# Mutating a minibinder against a DUF3828 domain-containing protein

Target, a DUF3828 domain-containing protein: MRKTGMFMIAGLLLAPAVQAAPACQEPVAVARAFYEATTGNGDLLEPPPALVSPAFGKALRGERACQVREEGICTIDSDPWLDAQDGDIESPVRYIWKEASATSGQVEMRYSVWKKAYVTRMPMVRQGQGCWQVDDILTNSGRSVRKILAQPVP

Starting binder: DRGLEYIERLAERAEDRNPAEVFSYVRDYLLYRIDYLRRRGRRRPAEDRRLLFRAQELLRRFRARSDVSAEEKRAAEKLYWAVARYARYLREQQ

Computed backbone of the complex, before any changes:
Amino acid sequence: MRKTGMFMIAGLLLAPAVQAAPACQEPVAVARAFYEATTGNGDLLEPPPALVSPAFGKALRGERACQVREEGICTIDSDPWLDAQDGDIESPVRYIWKEASATSGQVEMRYSVWKKAYVTRMPMVRQGQGCWQVDDILTNSGRSVRKILAQPVP
Amino acid sequence: DRGLEYIERLAERAEDRNPAEVFSYVRDYLLYRIDYLRRRGRRRPAEDRRLLFRAQELLRRFRARSDVSAEEKRAAEKLYWAVARYARYLREQQ
């Protein structure tokens, strides 16, 4: 008969309840999570819904639906993250928050490929006191994913 | 040709096969198919686009497997976008 086992069980029940749902994350944490969810083994068109704005989420879902209807590509035909002809995004990736207002700003994702510097930008928004969400991807060359997704199918 | 049937068979069997074997088949087939299309022209553009889309779907499923190395996932992602660019090129030639 051990006293510590019973007390530890009761203590653990109280502690786990605090971890149920995180508060709103900082813009960099959201942008990092979005990048990690949509590269490598992730899918750009099906990100976790909480990470993207309603408008960006709608655009991404629309592109998926268009790919299904066309049985092929729709508008996007290049990797928005790797804006180089070849190579890989090299660690470490740095994220810099650039606030514009209480509800808007931009996260700069800075990386290297073959020691050359690149910057991908993620416009960030929130509605009132809501959580930060990714609203677009702006490639190093300045292409907007939302603008690409809005183009008519050729 | 039998490209669409081949991709569909790979998709049906992908979960049962060794990941490196699946990637090698998809990579080699796509490189062969791209080269073939360049030499022979684009006589069936809708069929060719469907073939490329099915290959992209197979590459996405391959990347999602937990037993695929990070290097193989990156190679598959690069091939996925190369196929997308080629599919765009085929559409613009119509």
């Amino acid at each position: 008969m051990r006293k510590t086992g019973m007390f530890m069980i009761a203590g653990l029940l109280l502690a786990p309840a605090v971890q149920a749902a995180p508060a709103c994350q900082e813009p960099v944490a959201v942008a990092r999570a979005f990048y990690e969810a949509t590269t490598g083994n992730g899918d750009l068109l099906e990100p976790p819904p909480a990470l993207v704005s309603p408008a960006f989420g709608k655009a991404l879902r629309g592109e998926r639906a268009c790919q299904v209807r066309e049985e092929g590509i729709c508008t996007i035909d290049s990797d928005p993250w790797l804006d180089a002809q070849d190579g890989d995004i090299e660690s470490p990736v740095r994220y810099i928050w650039k606030e514009a207002s209480a509800t808007s700003g931009q996260v700069e994702m800075r990386y290297s490929v073959w020691k050359k510097a690149y910057v991908t930008r993620m416009p960030m928004v929130r509605q009132g006191q809501g959580c930060w969400q990714v609203d677009d991807i702006l490639t190093n060359s300045g292409r907007s994913v939302r603008k690409i997704l809005a183009q008519p199918v050729p | 040709d039998r490209g669409l049937e081949y991709i569909e068979r790979l998709a049906e069997r992908a979960e049962d096969r060794n990941p490196a074997e699946v990637f090698s088949y998809v990579r080699d087939y796509l490189l062969y198919r791209i080269d073939y299309l360049r030499r022979r022209g684009r006589r069936r553009p809708a069929e060719d686009r469907r073939l490329l889309f099915r290959a992209q779907e197979l590459l996405r499923r391959f990347r999602a497997r937990s037993d695929v190395s990070a290097e193989e996932k990156r190679a598959a992602e690069k091939l996925y976008w190369a196929v997308a660019r080629y599919a765009r090129y085929l559409r613009e030639q119509q």

All structures and binding effects here are computed, not measured.

## Trial 1

Q: Binder R63 grazes target G40, N41 and G42, while binder R91 hydrogen-bonds to target I73's backbone and contacts P154. What follows from R to Q at position 63 and R to N at position 91?

A: Predicted affinity is lower. No reliable pose emerges, so the cause is unclear.

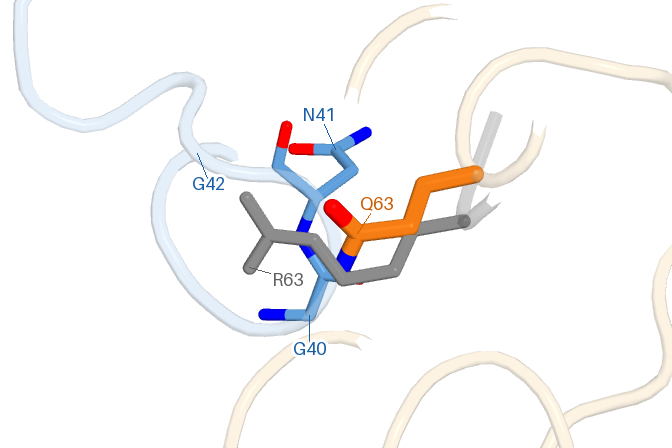
R to Q at position 63 near target G40, N41 and G42, with the old side chain gray, the new orange and target residues blue. Only one of the repeated predictions is pictured each time, with dashes for its possible hydrogen bonds; some don't hold up in repeat predictions, and the text doesn't count them.

## Trial 2

Q: Binder F53 rests against target E71 and G72, and binder A84 against target D77. What about F to Y at position 53 and A to M at position 84?

A: The pair comes out behind in the prediction, with its placement uncertain. Methionine may crowd D77.

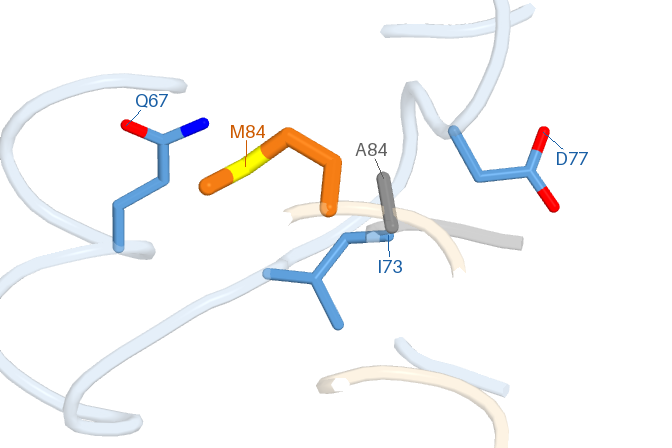
A to M at position 84, with target Q67, I73 and D77.

## Trial 3

Q: Binder K73 touches target N41, and binder A84 meets target D77. How do K to M at position 73 and A to K at position 84 fare?

A: Predicted affinity is lower, and the pose is unresolved. Lysine could complement D77's charge, but position 84 may lack room.

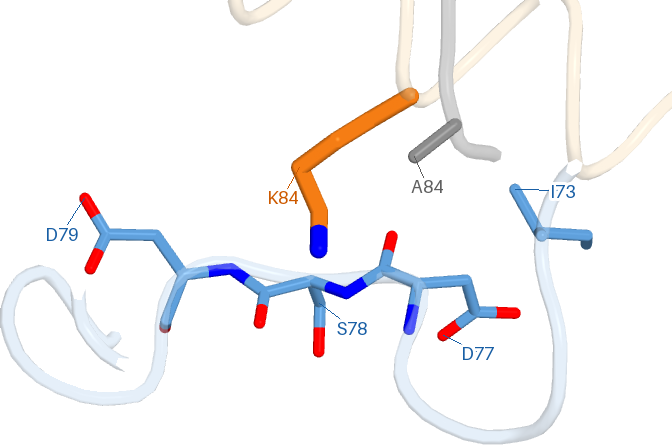
A to K at position 84, overlaid on the earlier pose, near target I73 and D77.

## Trial 4

Q: Binder Q56 brushes target I73, and binder A87 sits against it. What do Q to M at position 56 and A to S at position 87 do?

A: Predicted affinity is higher, and this becomes the current lead. M56 nestles against I73, while S87 only skims it. Methionine plausibly suits this hydrophobic side chain, though neither mutation is tested alone.

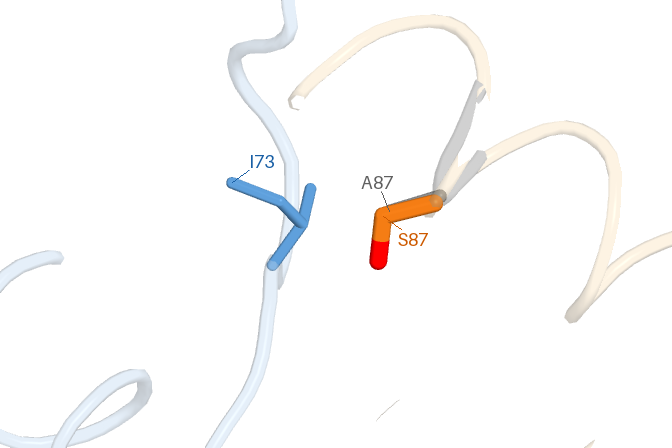
A to S at position 87, beside target I73.

## Trial 5

Q: Binder F53 covers target Q67, E71 and G72. Binder R60 forms a salt bridge with target D43, near the like-charged target R64. What about F to Q at position 53 and R to Q at position 60?

A: The variant comes out far behind in the prediction, without a dependable pose. Losing the ring, the charge or both could explain it.

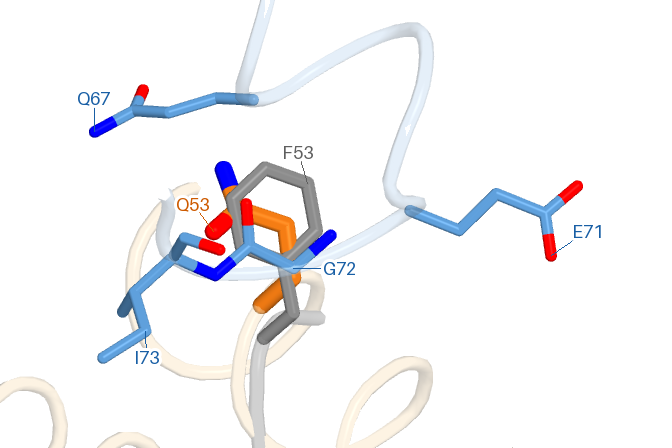
F to Q at position 53, with target Q67, E71 and G72.

## Trial 6

Q: Binder F53 lies along target Q67, E71 and G72, and binder S87 skims target I73. What happens with F to Y at position 53 and S to P at position 87?

A: Predicted affinity is about level, so the current lead stays. Y53 keeps the ring's contacts, P87 makes no lasting ones, and binder R88 loses its hydrogen bond to target T75's backbone. Tyrosine seems tolerated, casting suspicion on M84 in trial 2.

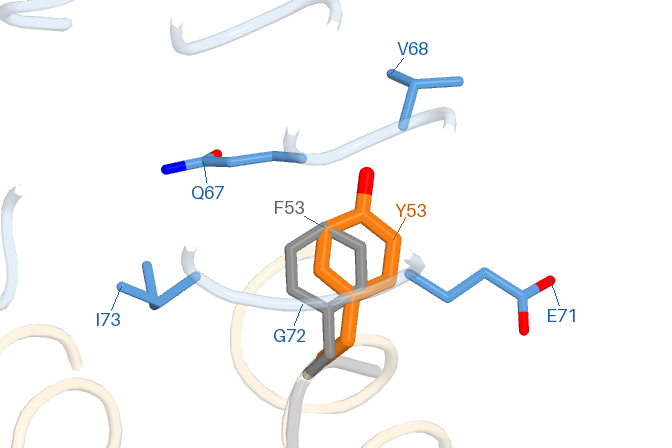
F to Y at position 53, with target Q67, E71 and G72.

## Trial 7

Q: Binder F53 meets target Q67, E71 and G72, while binder R91 bonds to target I73's backbone and touches P154. How about F to K at position 53 and R to W at position 91?

A: Predicted affinity is lower, with no trustworthy pose. Lysine may replace the flat ring poorly, or tryptophan may be too bulky.

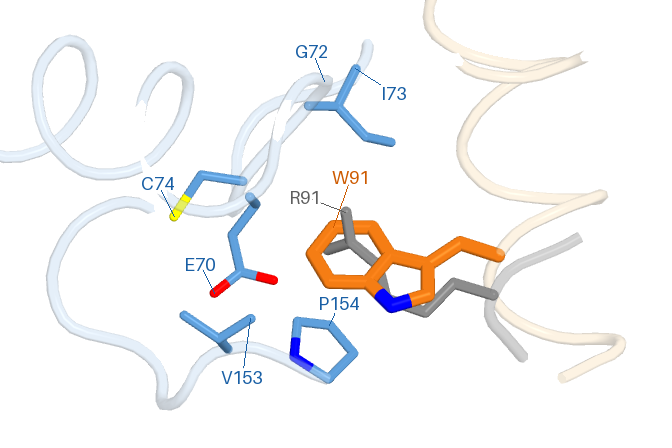
R to W at position 91, near target I73, C74 and P154.

## Trial 8

Q: Binder E77 hydrogen-bonds to target T39 and G40's backbone, near acidic D79. Binder W81 lies across target D77, S78 and D79. What comes of E to H at position 77 and W to K at position 81?

A: Predicted affinity is much lower, and the binder cannot be placed reliably. This acidic loop may need tryptophan's broad surface more than a positive charge.

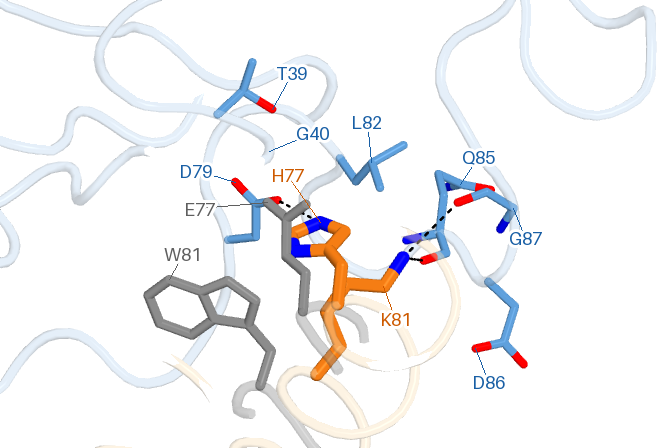
W to K at position 81 and E to H at position 77, near target T39, G40 and D79.

## Trial 9

Q: Binder A64 has no lasting target contact. Binder E77 bonds to target T39 and G40 but sits near D79's like charge. What about A to R at position 64 and E to N at position 77?

A: The pair comes out ahead in the prediction and becomes the current lead. Binder R64 forms a salt bridge with target E46, and N77 touches G40 and hydrogen-bonds to D79. Binder E57 and R60 gain bridges to target R64 and E46 respectively, while binder R63 loses its backbone hydrogen bonds and A84 its touch on target I73. Better charge matching probably outweighs those losses.

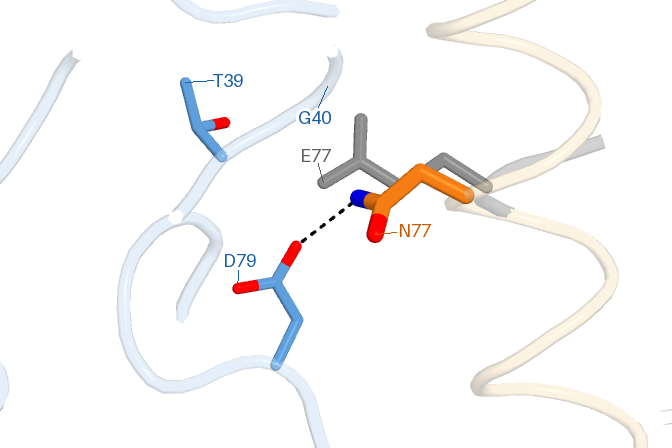
E to N at position 77, with target T39, G40 and D79.

## Trial 10

Q: Binder N77 contacts target G40 and D79, and binder W81 spans target I76 to D79. What follows from N to R at position 77 and W to H at position 81?

A: Predicted affinity is far lower, with no settled pose. Histidine may cover too little of the loop, though arginine could also interfere.

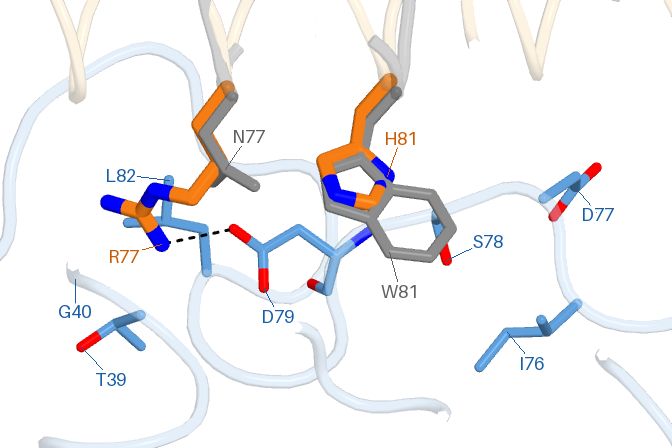
W to H at position 81 and N to R at position 77, near target G40 and I76 to D79.

## Trial 11

Q: Binder F53 rests against target Q67, E71 and G72, and binder K73 grazes target N41. How do F to V at position 53 and K to Q at position 73 fare?

A: They come out well behind in the prediction. Q73 contacts N41, but V53 misses Q67. Binder R50, E57 and N77 lose contacts with target E71, R64 and G40 respectively. The smaller valine may loosen the wider interface.

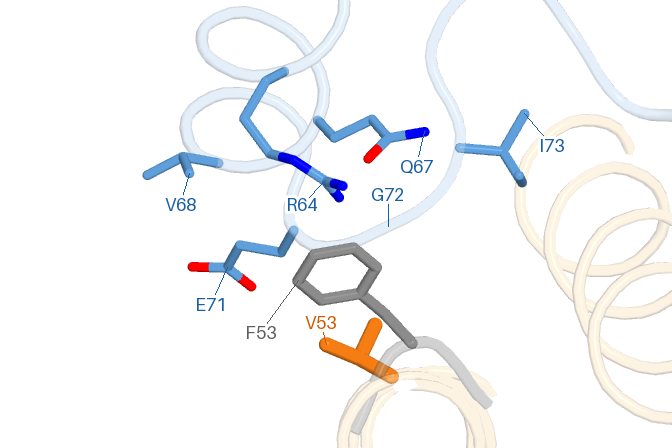
F to V at position 53, with target Q67, E71 and G72.

## Trial 12

Q: Binder K78 bonds to target G87's backbone and pairs with D88. Binder R91 bonds to target I73's backbone and touches P154. What about K to D at position 78 and R to M at position 91?

A: Predicted affinity hardly changes, and the current lead stands. Binder D78 faces the like-charged target D88, while M91 rests against I73. The lost bonds may matter little, or hydrophobic contact may offset them.

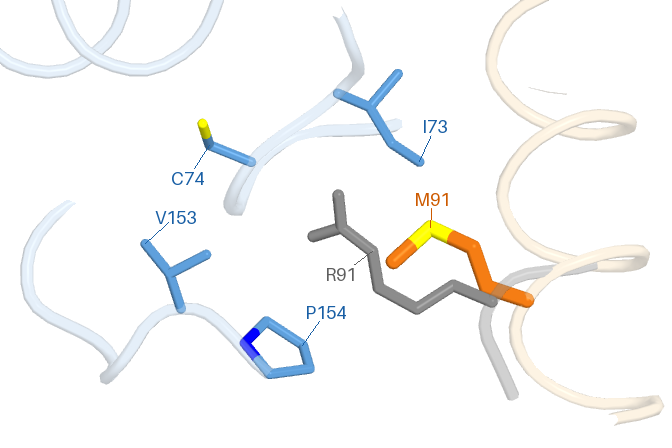
R to M at position 91, with target I73 and P154.

## Trial 13

Q: Binder R60 pairs with target E46 and leans against target R64, while binder S87 brushes target I73. What do R to K at position 60 and S to Q at position 87 do?

A: The prediction is roughly a tie, so neither is kept. K60 trades the bridge for contact with target N41 and G42. Q87 touches I73 and hydrogen-bonds to its backbone, perhaps compensating.

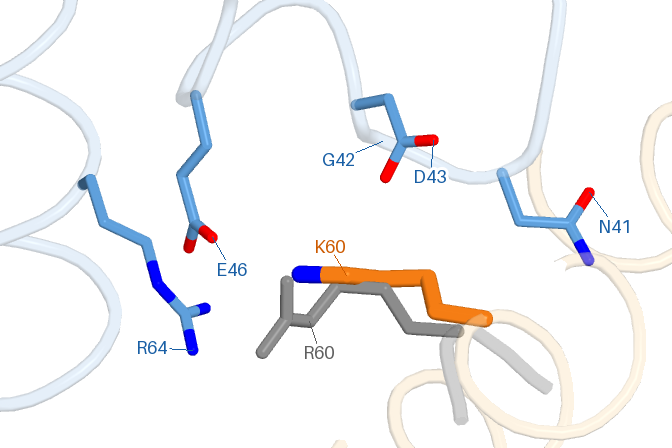
R to K at position 60, with target N41, G42, E46 and R64.

## Trial 14

Q: Binder K73 skims target N41, and binder W81 covers target I76 to D79. What happens with K to H at position 73 and W to S at position 81?

A: Predicted affinity is much lower, and the pose is uncertain. Serine likely leaves the loop uncovered.

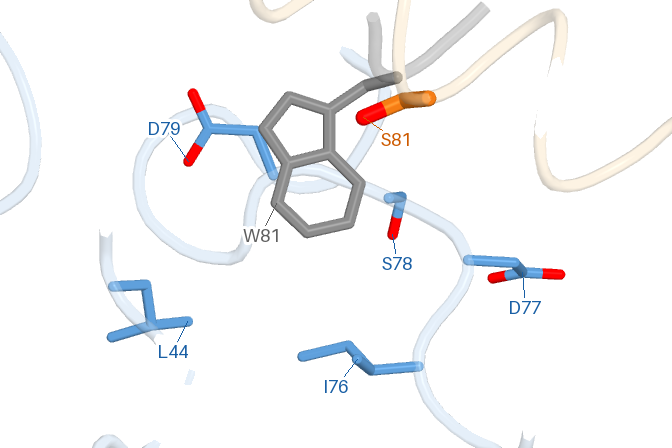
W to S at position 81, with target L44 and I76 to D79.

## Trial 15

Q: Binder W81 spans target I76 to D79, and binder S87 grazes target I73. How about W to R at position 81 and S to Y at position 87?

A: This variant comes out far behind in the prediction, lacking a credible pose. Every pair replacing W81 has fallen sharply, suggesting that its large ring matters.

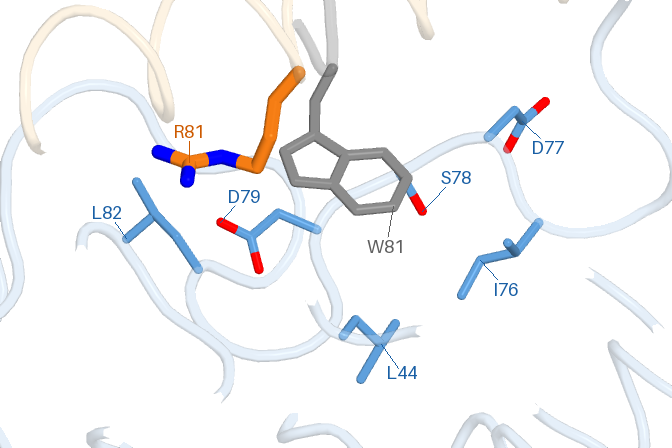
W to R at position 81, overlaid on the earlier pose, near target I76 to D79.

## Trial 16

Q: Binder K73 and R74 lightly touch target N41 and D88 respectively. What comes of K to L at position 73 and R to N at position 74?

A: Predicted affinity is far lower, with no clear placement. Such light contacts do not explain this, though losing positive charge near an acidic surface might contribute.

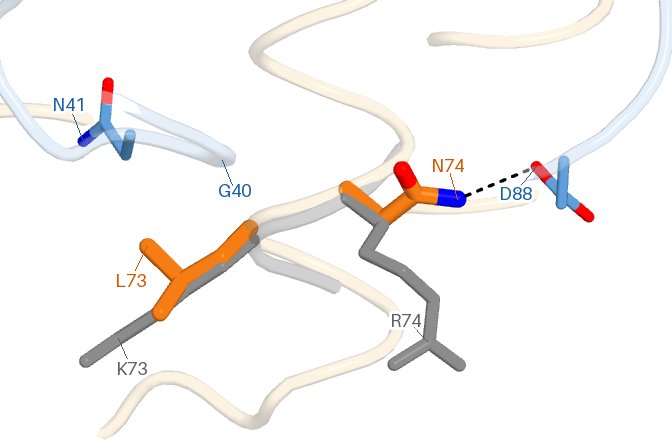
K to L at position 73 and R to N at position 74, with target G40, N41 and D88.

## Trial 17

Q: Binder E8, on the first helix, makes no lasting target contact. Binder R88 touches target I73, pairs with D77 and bonds to the backbones of C74 and T75. What about E to L at position 8 and R to N at position 88?

A: Predicted affinity is higher, and both are kept. L8 makes no lasting contact either. N88 still touches I73 and hydrogen-bonds to target D77, while binder N77 loses contact with target G40. The compact amide may fit better, or leucine may stabilize the binder, but the contacts do not settle it.

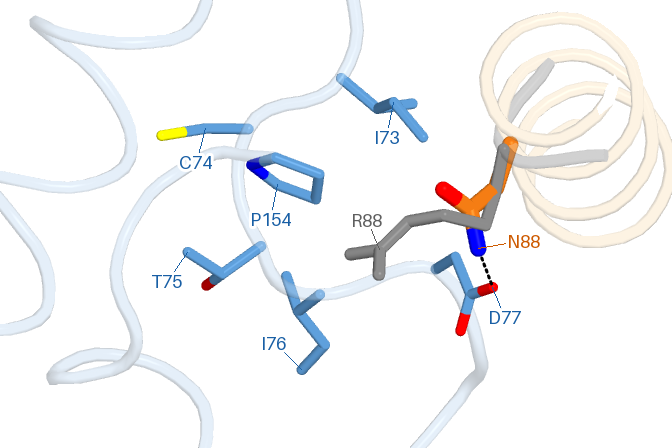
R to N at position 88, with target I73, C74, T75 and D77.

## What the target wants

The best design combines trials 4, 9 and 17 and comes out far ahead of the start in the prediction: DRGLEYILRLAERAEDRNPAEVFSYVRDYLLYRIDYLRRRGRRRPAEDRRLLFRAMELLRRFRRRSDVSAEEKRAANKLYWAVARYSNYLREQQ

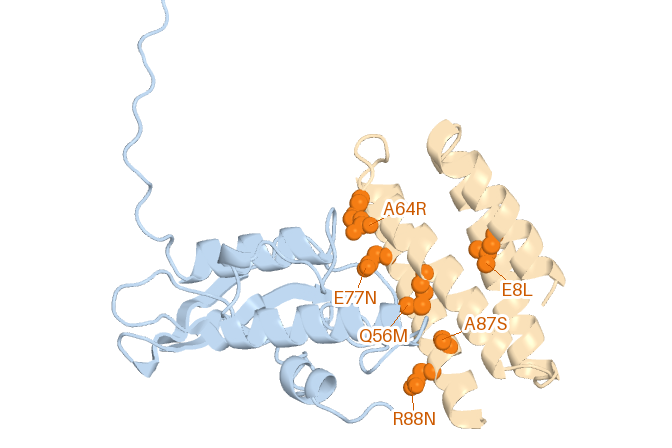
The whole final complex, target pale blue and binder pale orange, with side chains that differ from the start as orange spheres.

The binder's third and fourth helices carry this largely loop-bound interface. The predictions favor tryptophan at position 81, across target L44 and I76 to D79, and an aromatic ring at position 53, against target Q67, E71 and G72. Around target I73, they favor binder M56 and a small residue at position 84.

They also favor arginines at binder positions 60, 63 and 64, facing target D43 and E46, and binder E57 opposite target R64. Asparagines at binder positions 77 and 88 supply hydrogen bonds to target D79 and D77 respectively. Positions 78, 87 and 91 appear to allow some variation.

Since mutations come in pairs, individual roles remain inferences. The predictions argue against replacing binder W81 or K73, removing the ring at position 53, or enlarging position 84.